# Reshaping an antibody against 8-oxo-dGTP diphosphatase

The target, a bacterial 8-oxo-dGTP diphosphatase: MICRRGQYLLCKRPDGKRHGGLWEFPGGKLETGEDHFAAAKRELLEELSLKVTVCGDSLHSVADPQSPFIVDFVLTKVEGTPKLHEHQALLWVNADELSSLALAPSDKKFVQERKEVLKEIAERNMESEINE

The starting binder, an antibody Fv: VH: QVQLQQSDAELVKPGASVKISCKASGYTFTKYFMHWVKQKPEQGLEWIGYILPSIDRTKYNEKFKGKATLTADKSSSTAYMQLNSLTSEDSAVYFCKMESYKYWGQGTTLTVSS VL: DIVMTQSQKFMSTSLGNRVSVTCKASQNINKFLAWFQQKPGQSPKTLIYSATSRFSGVPDRFTGSGSGTDFTLTINNVQSEDLAEYFCQQYYDPPWTFGGGTKLEIK

This is the structural model for those sequences.
Amino acid sequence: MICRRGQYLLCKRPDGKRHGGLWEFPGGKLETGEDHFAAAKRELLEELSLKVTVCGDSLHSVADPQSPFIVDFVLTKVEGTPKLHEHQALLWVNADELSSLALAPSDKKFVQERKEVLKEIAERNMESEINE
Amino acid sequence: QVQLQQSDAELVKPGASVKISCKASGYTFTKYFMHWVKQKPEQGLEWIGYILPSIDRTKYNEKFKGKATLTADKSSSTAYMQLNSLTSEDSAVYFCKMESYKYWGQGTTLTVSS
Amino acid sequence: DIVMTQSQKFMSTSLGNRVSVTCKASQNINKFLAWFQQKPGQSPKTLIYSATSRFSGVPDRFTGSGSGTDFTLTINNVQSEDLAEYFCQQYYDPPWTFGGGTKLEIK
Repeated sequence: MICRRGQYLLCKRPDGKRHGGLWEFPGGKLETGEDHFAAAKRELLEELSLKVTVCGDSLHSVADPQSPFIVDFVLTKVEGTPKLHEHQALLWVNADELSSLALAPSDKKFVQERKEVLKEIAERNMESEINE
Repeated sequence: QVQLQQSDAELVKPGASVKISCKASGYTFTKYFMHWVKQKPEQGLEWIGYILPSIDRTKYNEKFKGKATLTADKSSSTAYMQLNSLTSEDSAVYFCKMESYKYWGQGTTLTVSS
Repeated sequence: DIVMTQSQKFMSTSLGNRVSVTCKASQNINKFLAWFQQKPGQSPKTLIYSATSRFSGVPDRFTGSGSGTDFTLTINNVQSEDLAEYFCQQYYDPPWTFGGGTKLEIK
């Protein structure tokens, strides 16, 4: 997850893929021997051309009933401007707007369950990020 | 079946305003971007902007800021584009389009004539 | 702004032939390219998205290829109903921009 100026970066899954056209937080699978920081660095560079500088602890974990994986939601700090490689679109969304998006199932569950945490994180990041 | 039904052709005088509608059916209107495109025979196709109705998020081509205003009525599943301060350069066919590339409306011809 | 160039403004072919319409981006747009067909007096219709993926209901004879800056729409076994203008569009970076179009005539 990426938060800048009180807004979260959401990415639209490409048409023709699982959950195509639904919005998700950017990320991906852990590879063998990776921790969250290593996976976030690799995935966000590959997907969005972003350099991860900080990776927080897991905020939430969701089992995806349509996948053998558990989804961990972690907050990251990044450098650079997001660029699309695989996702169909990107959008900066404030915390109040998240529930109105057509989210992927695990992301929808996360937003529903952690709404107040997401509002608090967004508030802390309104003035803390001077550069984008 | 996805359909985008646009309002009828307009004949208007310079300096007036017009509001073109695009009524969507066959899909969840609030889930998808609605784009607007201008077509002139010699100048081709130009992207005007989009709206995401679920959060009323708009984005405009810089060329059309101040010229076009995009709105949406979720209860009627209808997107609107208002064009202000009309000149002969605004005479064109205007399309609504679902997402960057999915479905197109039938087009609305605007003629600005004195 | 990303400039999309279709260098061939007119093309002529016969029924059953194969034709290729080209489109060049002024910078890398990855795969974020669509192809549209516009028949005379009609609105555009989507043929290809993501450079290579056929849109719903589009015949197999339409294929898209390329990535980065150079893209091709190939029409195999050209039919009489393929008389149209063909446009590319990038949707990588706003403003979204279109090619100038290629008019296909059938002898």

Binder residues carry H: for the heavy chain or L: for the light chain, and target residues have no prefix. Numbering runs sequentially along each chain rather than following an antibody scheme.

The site spans strands bearing Lys12, Trp23, Gln88, Leu91 and Trp92, loops bearing Asp15, Lys83, Leu84, His85, Leu101 and Ala102, and the helical residues Glu97 and Ser100. All structures and binding outcomes here come from computer models of the complex, not from measurements.

## 1. H:p.Tyr101Asn + L:p.Phe32Val

Problem: H:Tyr101 in CDR-H3 hydrogen-bonds to Asp15 and Gln88 and rests against the latter. L:Phe32 in CDR-L1 covers Leu84, His85 and His87. What happens when both rings give way to smaller side chains?

Solution: Predicted affinity rises, and this mutant becomes the current lead. H:Asn101 keeps only the Gln88 bond, and L:Val32 only the Leu84 contact. Elsewhere, H:Tyr32 and the backbone of H:Lys31 engage Lys12, and L:Asn30 settles against His85, while L:Lys31 loses its salt bridge to Glu86. Less bulk may let the loops seat differently, though neither replacement can be credited alone.

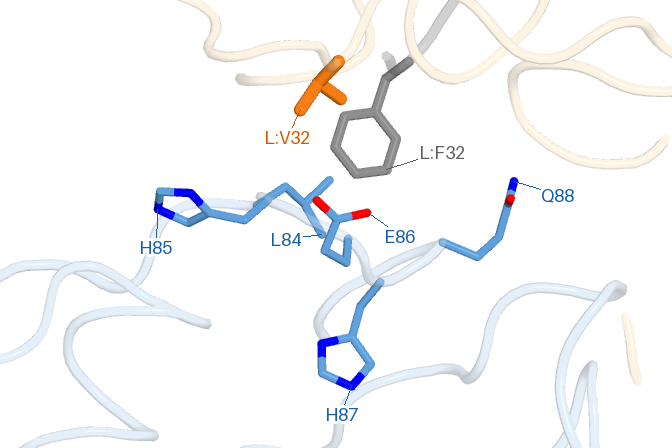
L:p.Phe32Val beside Leu84, His85 and His87, with the old side chain gray, the new one orange and target residues blue. Each close-up shows one of several predicted models, with close polar atoms joined by dashes; only those that persist from model to model count as bonds in the text.

## 2. H:p.Arg57Lys

Problem: H:Arg57 in CDR-H2 forms a salt bridge with Glu97 and a hydrogen bond to the Trp92 backbone. How does lysine compare?

Solution: The replacement is predicted to diminish binding and is dropped. Lysine keeps both interactions, and both it and H:Phe33 gain contact with Leu91, so the contacts do not explain the loss. Arginine's broad guanidinium group may span its partners with better geometry.

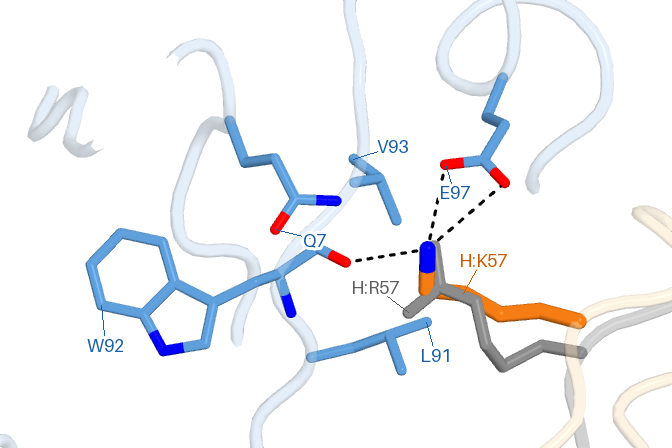
H:p.Arg57Lys with Leu91, Trp92 and Glu97.

## 3. L:p.Tyr92Asp

Problem: L:Tyr92 in CDR-L3 lies against Lys83. What does a negative charge do beside that lysine?

Solution: Predicted affinity falls sharply, so tyrosine stays. The mutant cannot be placed reliably on the target. The ring probably offers the lysine's hydrocarbon stem a surface that a short carboxylate cannot.

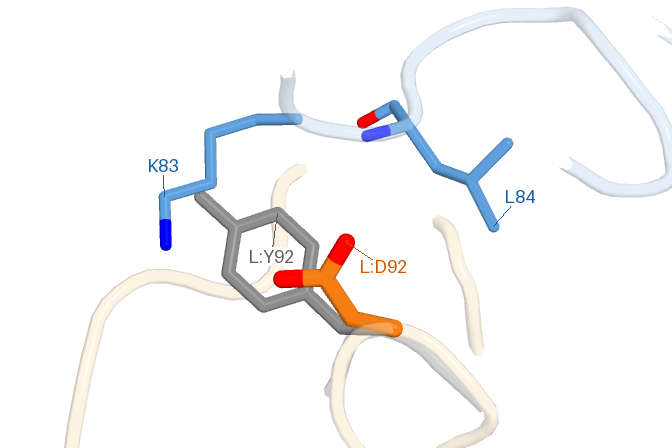
L:p.Tyr92Asp, overlaid on the current lead's pose, near Lys83 and Leu84.

## 4. L:p.Thr52Ser

Problem: L:Thr52 in CDR-L2 makes no lasting contact with the target. Does removing its methyl group matter?

Solution: Predicted affinity is essentially unchanged, and the current lead keeps threonine. Serine also stays clear of the target, which likely explains the indifference.

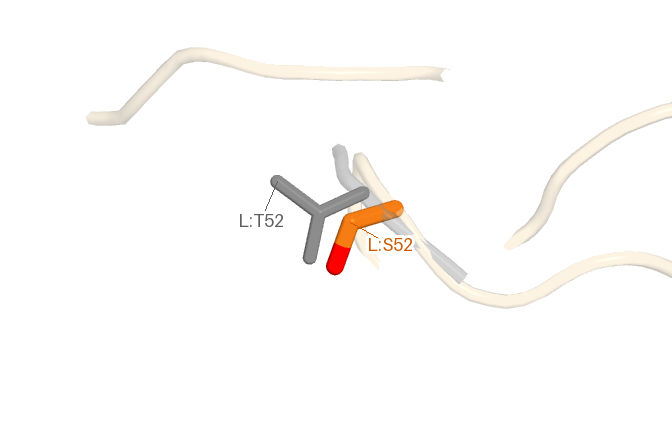
L:p.Thr52Ser, with no target residue close enough to show.

## 5. H:p.Arg57Met + L:p.Asp93Ser

Problem: H:Arg57 holds Glu97 and the Trp92 backbone, while L:Asp93 in CDR-L3 forms a salt bridge with Lys83. What if both become neutral?

Solution: By the model, this mutant is far less likely to bind, and it is set aside. No dependable binding position emerges. Neither new residue can form a salt bridge, a plausible cause, but their separate effects are unknown.

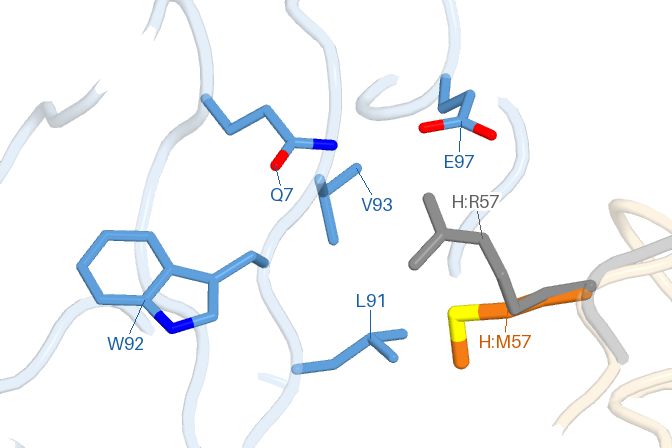
H:p.Arg57Met, overlaid on the current lead's pose, near Trp92 and Glu97.

## 6. H:p.Asn101Thr + L:p.Tyr91Lys

Problem: H:Asn101 hydrogen-bonds to Gln88, and L:Tyr91 in CDR-L3 only grazes Leu84 and Gln88. How do threonine and lysine fare here?

Solution: The predicted effect is strongly negative, and the current lead stands. The modeled complex is too uncertain to read contacts from. Threonine might miss Gln88, or lysine might put a charge where a ring supported the loops; this pair cannot tell us which.

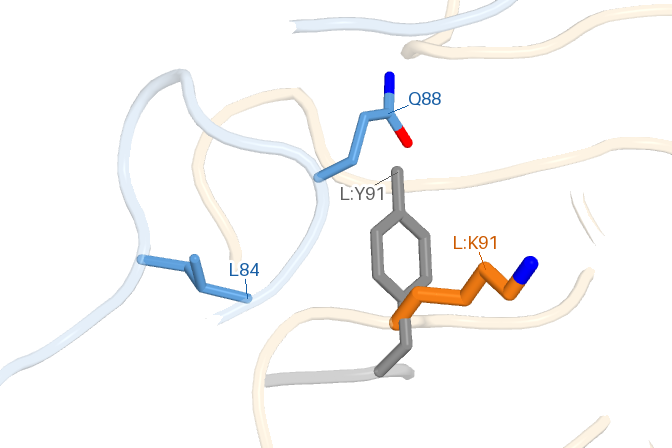
L:p.Tyr91Lys with Leu84 and Gln88.

## 7. H:p.Tyr50Ile

Problem: H:Tyr50 in CDR-H2 just brushes Leu91. What follows from trading its ring for a branched hydrocarbon?

Solution: Predicted affinity falls steeply, and the replacement is discarded. Isoleucine has no consistent target contact. Losing so light a touch hardly accounts for the result, so the tyrosine may brace neighboring binder residues.

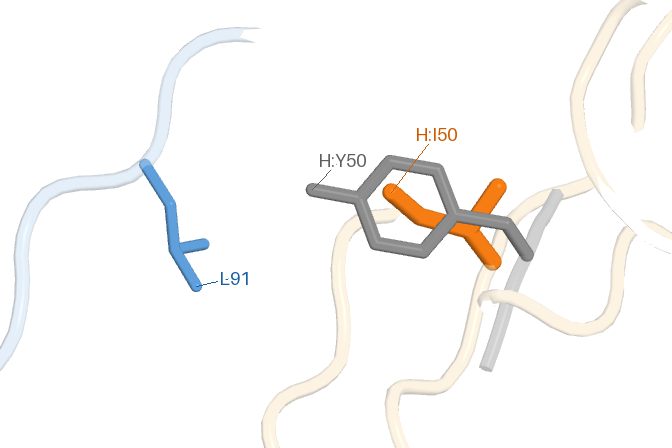
H:p.Tyr50Ile beside Leu91.

## 8. L:p.Trp96Leu

Problem: L:Trp96 in CDR-L3 has no persistent contact with the target. What does a smaller hydrophobic residue change?

Solution: Leucine is predicted to boost binding and joins the current lead. It does not engage the target either, so direct contacts offer no explanation. This position typically lies where the heavy and light chains meet, and the benefit could come from their packing.

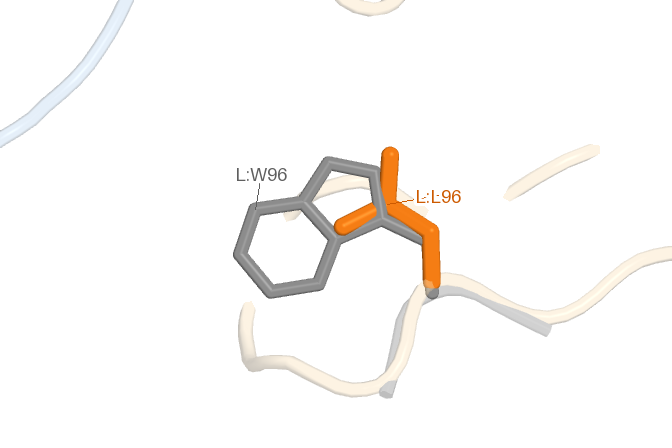
L:p.Trp96Leu, with no target residue within drawing range.

## 9. H:p.Ser54His

Problem: In the current lead, H:Ser54 in CDR-H2 only skims Ser100 and Leu101. What comes of histidine's longer reach?

Solution: The predicted effect is large and negative, so serine remains. Histidine presses against both residues and hydrogen-bonds to the Ser100 backbone, but H:Glu99 in CDR-H3 loses its hydrogen bond to Gln88. The added bulk may shift the binder, buying local contacts at the expense of overall fit.

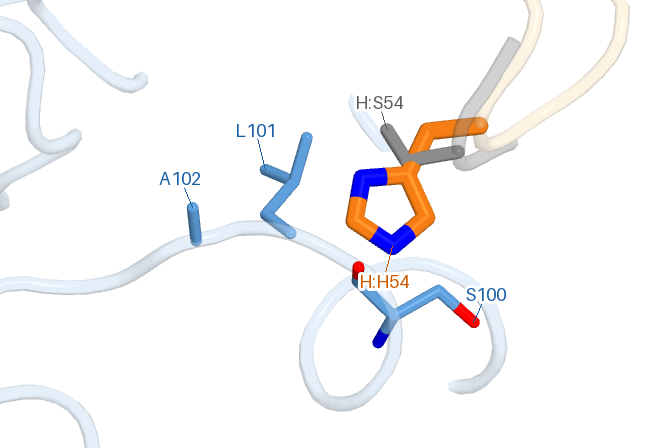
H:p.Ser54His with Ser100, Leu101 and Ala102.

## 10. L:p.Asn30Ile

Problem: L:Asn30 in CDR-L1 hydrogen-bonds to the Leu84 backbone and to His85, which it also leans on. How does a nonpolar residue of similar size do?

Solution: Binding becomes much less likely by the model, and asparagine is retained. The mutant finds no well-defined position on the target. Isoleucine's side chain cannot hydrogen-bond, which suggests that the amide anchors this target loop.

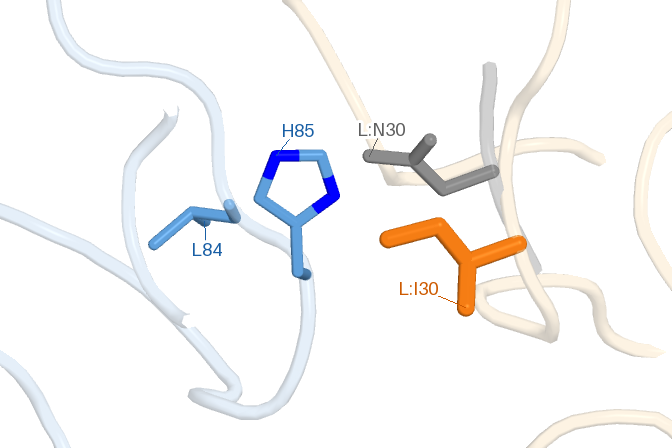
L:p.Asn30Ile beside Leu84 and His85.

## 11. H:p.Tyr32His + H:p.Ile55Val

Problem: H:Tyr32 in CDR-H1 rests on Lys12, and H:Ile55 in CDR-H2 fits against Glu97, Ser100 and Leu101. What does trimming both do?

Solution: Predicted affinity falls, and neither replacement is kept. Histidine scarcely reaches Lys12, valine retains only Glu97, and H:Glu99 loses its bond to Gln88. Looser packing is a likely cause, though the blame cannot be divided.

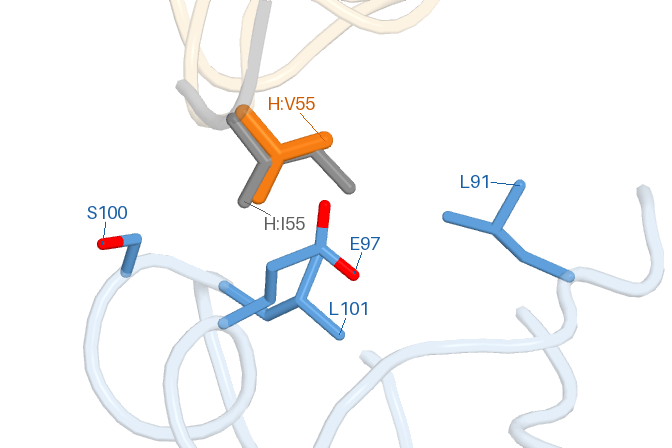
H:p.Ile55Val with Glu97, Ser100 and Leu101.

## 12. H:p.Lys31Asp + L:p.Pro94Glu

Problem: H:Lys31 in CDR-H1 contacts Gly21 and Ala102, and its backbone hydrogen-bonds to Lys12. L:Pro94 in CDR-L3 has no regular target partner. What if both turn acidic?

Solution: This mutant is more likely to bind, by the model, and takes over as the current lead. H:Asp31 keeps the backbone bond and Ala102 but leaves Gly21. L:Glu94 finds no stable partner, while H:Arg57 gains packing against Leu91. Longer-range attraction to Lys12 or Lys83 could contribute, but the contacts change little and neither replacement is tested alone.

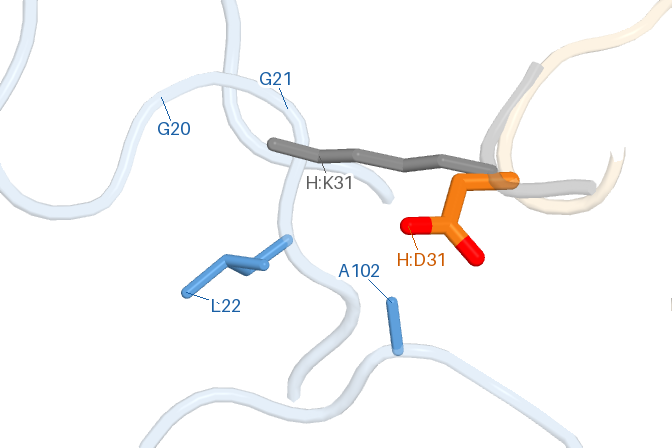
H:p.Lys31Asp near Gly21 and Ala102.

## 13. H:p.Arg57Thr + L:p.Val32Ile

Problem: H:Arg57 now engages Leu91, Glu97 and the Trp92 backbone, and L:Val32 sits against Leu84 and His85. What happens when the first shrinks and the second grows?

Solution: The pair is predicted to diminish binding and is not adopted. Threonine merely grazes Leu91, while isoleucine keeps valine's partners. The lost arginine bonds are the likelier cause, although isoleucine's own effect is unknown.

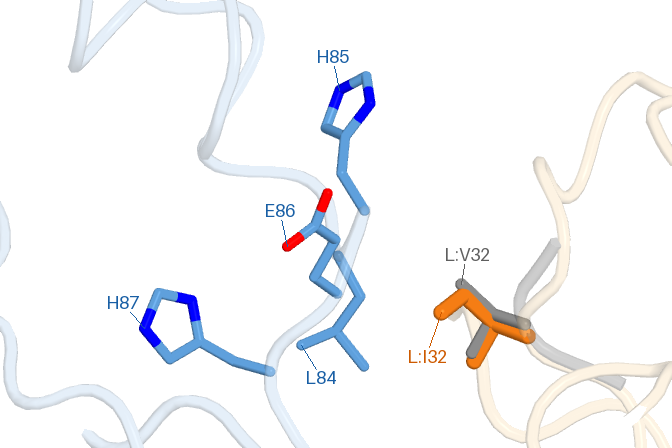
L:p.Val32Ile with Leu84 and His85.

## 14. H:p.Leu52Met + H:p.Lys102Arg

Problem: H:Leu52 in CDR-H2 lightly touches Trp23, Leu91 and Leu101, and H:Lys102 in CDR-H3 forms a salt bridge with Asp15. How do two conservative replacements play out?

Solution: The predicted effect is negative, leaving the current lead in place. Both new residues keep the old contacts. Packing appears between H:Phe33 and Leu91 and between framework residue L:Tyr49 and Asp15, but H:Ile55 loses Leu101 and H:Arg57 loses Leu91. CDR-H2 may sit less snugly, though these mixed changes give no clear answer.

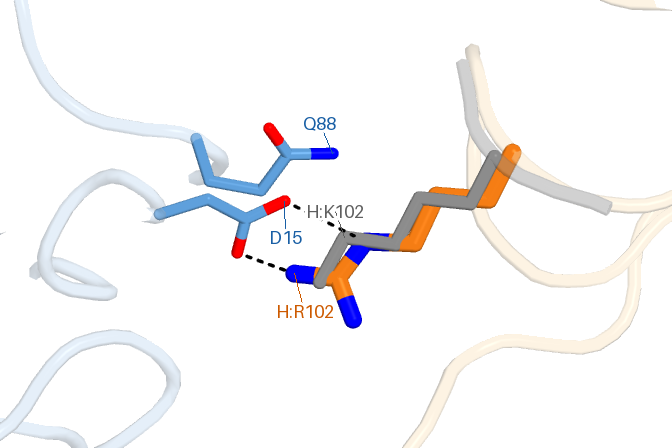
H:p.Lys102Arg with Asp15 and Gln88.

## The resulting design

The best design is mutant 12, which carries H:p.Lys31Asp + H:p.Tyr101Asn + L:p.Phe32Val + L:p.Pro94Glu + L:p.Trp96Leu. Its predicted affinity is far above that of the starting binder, and its interface is modeled with confidence.

Its sequence: VH: QVQLQQSDAELVKPGASVKISCKASGYTFTDYFMHWVKQKPEQGLEWIGYILPSIDRTKYNEKFKGKATLTADKSSSTAYMQLNSLTSEDSAVYFCKMESNKYWGQGTTLTVSS VL: DIVMTQSQKFMSTSLGNRVSVTCKASQNINKVLAWFQQKPGQSPKTLIYSATSRFSGVPDRFTGSGSGTDFTLTINNVQSEDLAEYFCQQYYDEPLTFGGGTKLEIK

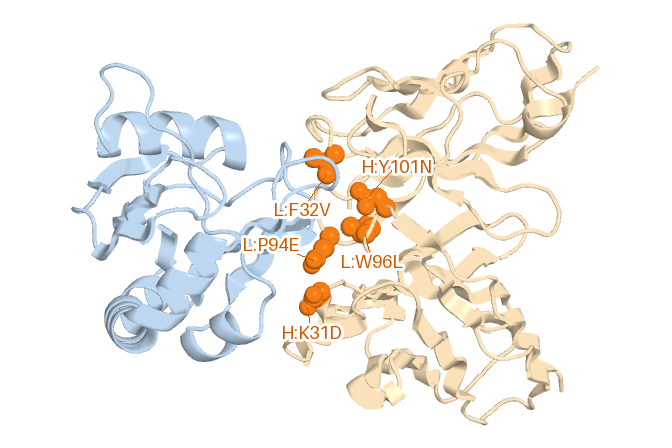
The final complex, with the target pale blue, the binder pale orange and side chains that differ from the start as orange spheres.

## What this target wants

The predictions favor specific polar anchors. Arginine is preferred at H:57, facing Glu97 and the Trp92 backbone, and asparagine at L:30, facing Leu84 and His85. The best model also pairs H:Glu99 with Lys12 and Gln88, H:Asn101 with Gln88, and H:Lys102 with Asp15.

Around these anchors, the predictions favor tyrosine at L:92, against Lys83, and at H:50, despite its faint contact. H:Tyr32 against Lys12, H:Phe33 against Trp23 and Ala89, and H:Ile55 against Glu97 and Leu101 supply further packing. Leucine is preferred over tryptophan at L:96. Smaller residues at H:101 and L:32 and acidic ones at H:31 and L:94 are supported only as pairs.

The models argue against histidine's bulk at H:54, a nonpolar residue at L:30, aspartate at L:92 and even lysine at H:57. Extra contacts alone are a poor guide, since a mutant can gain several and still lose predicted affinity.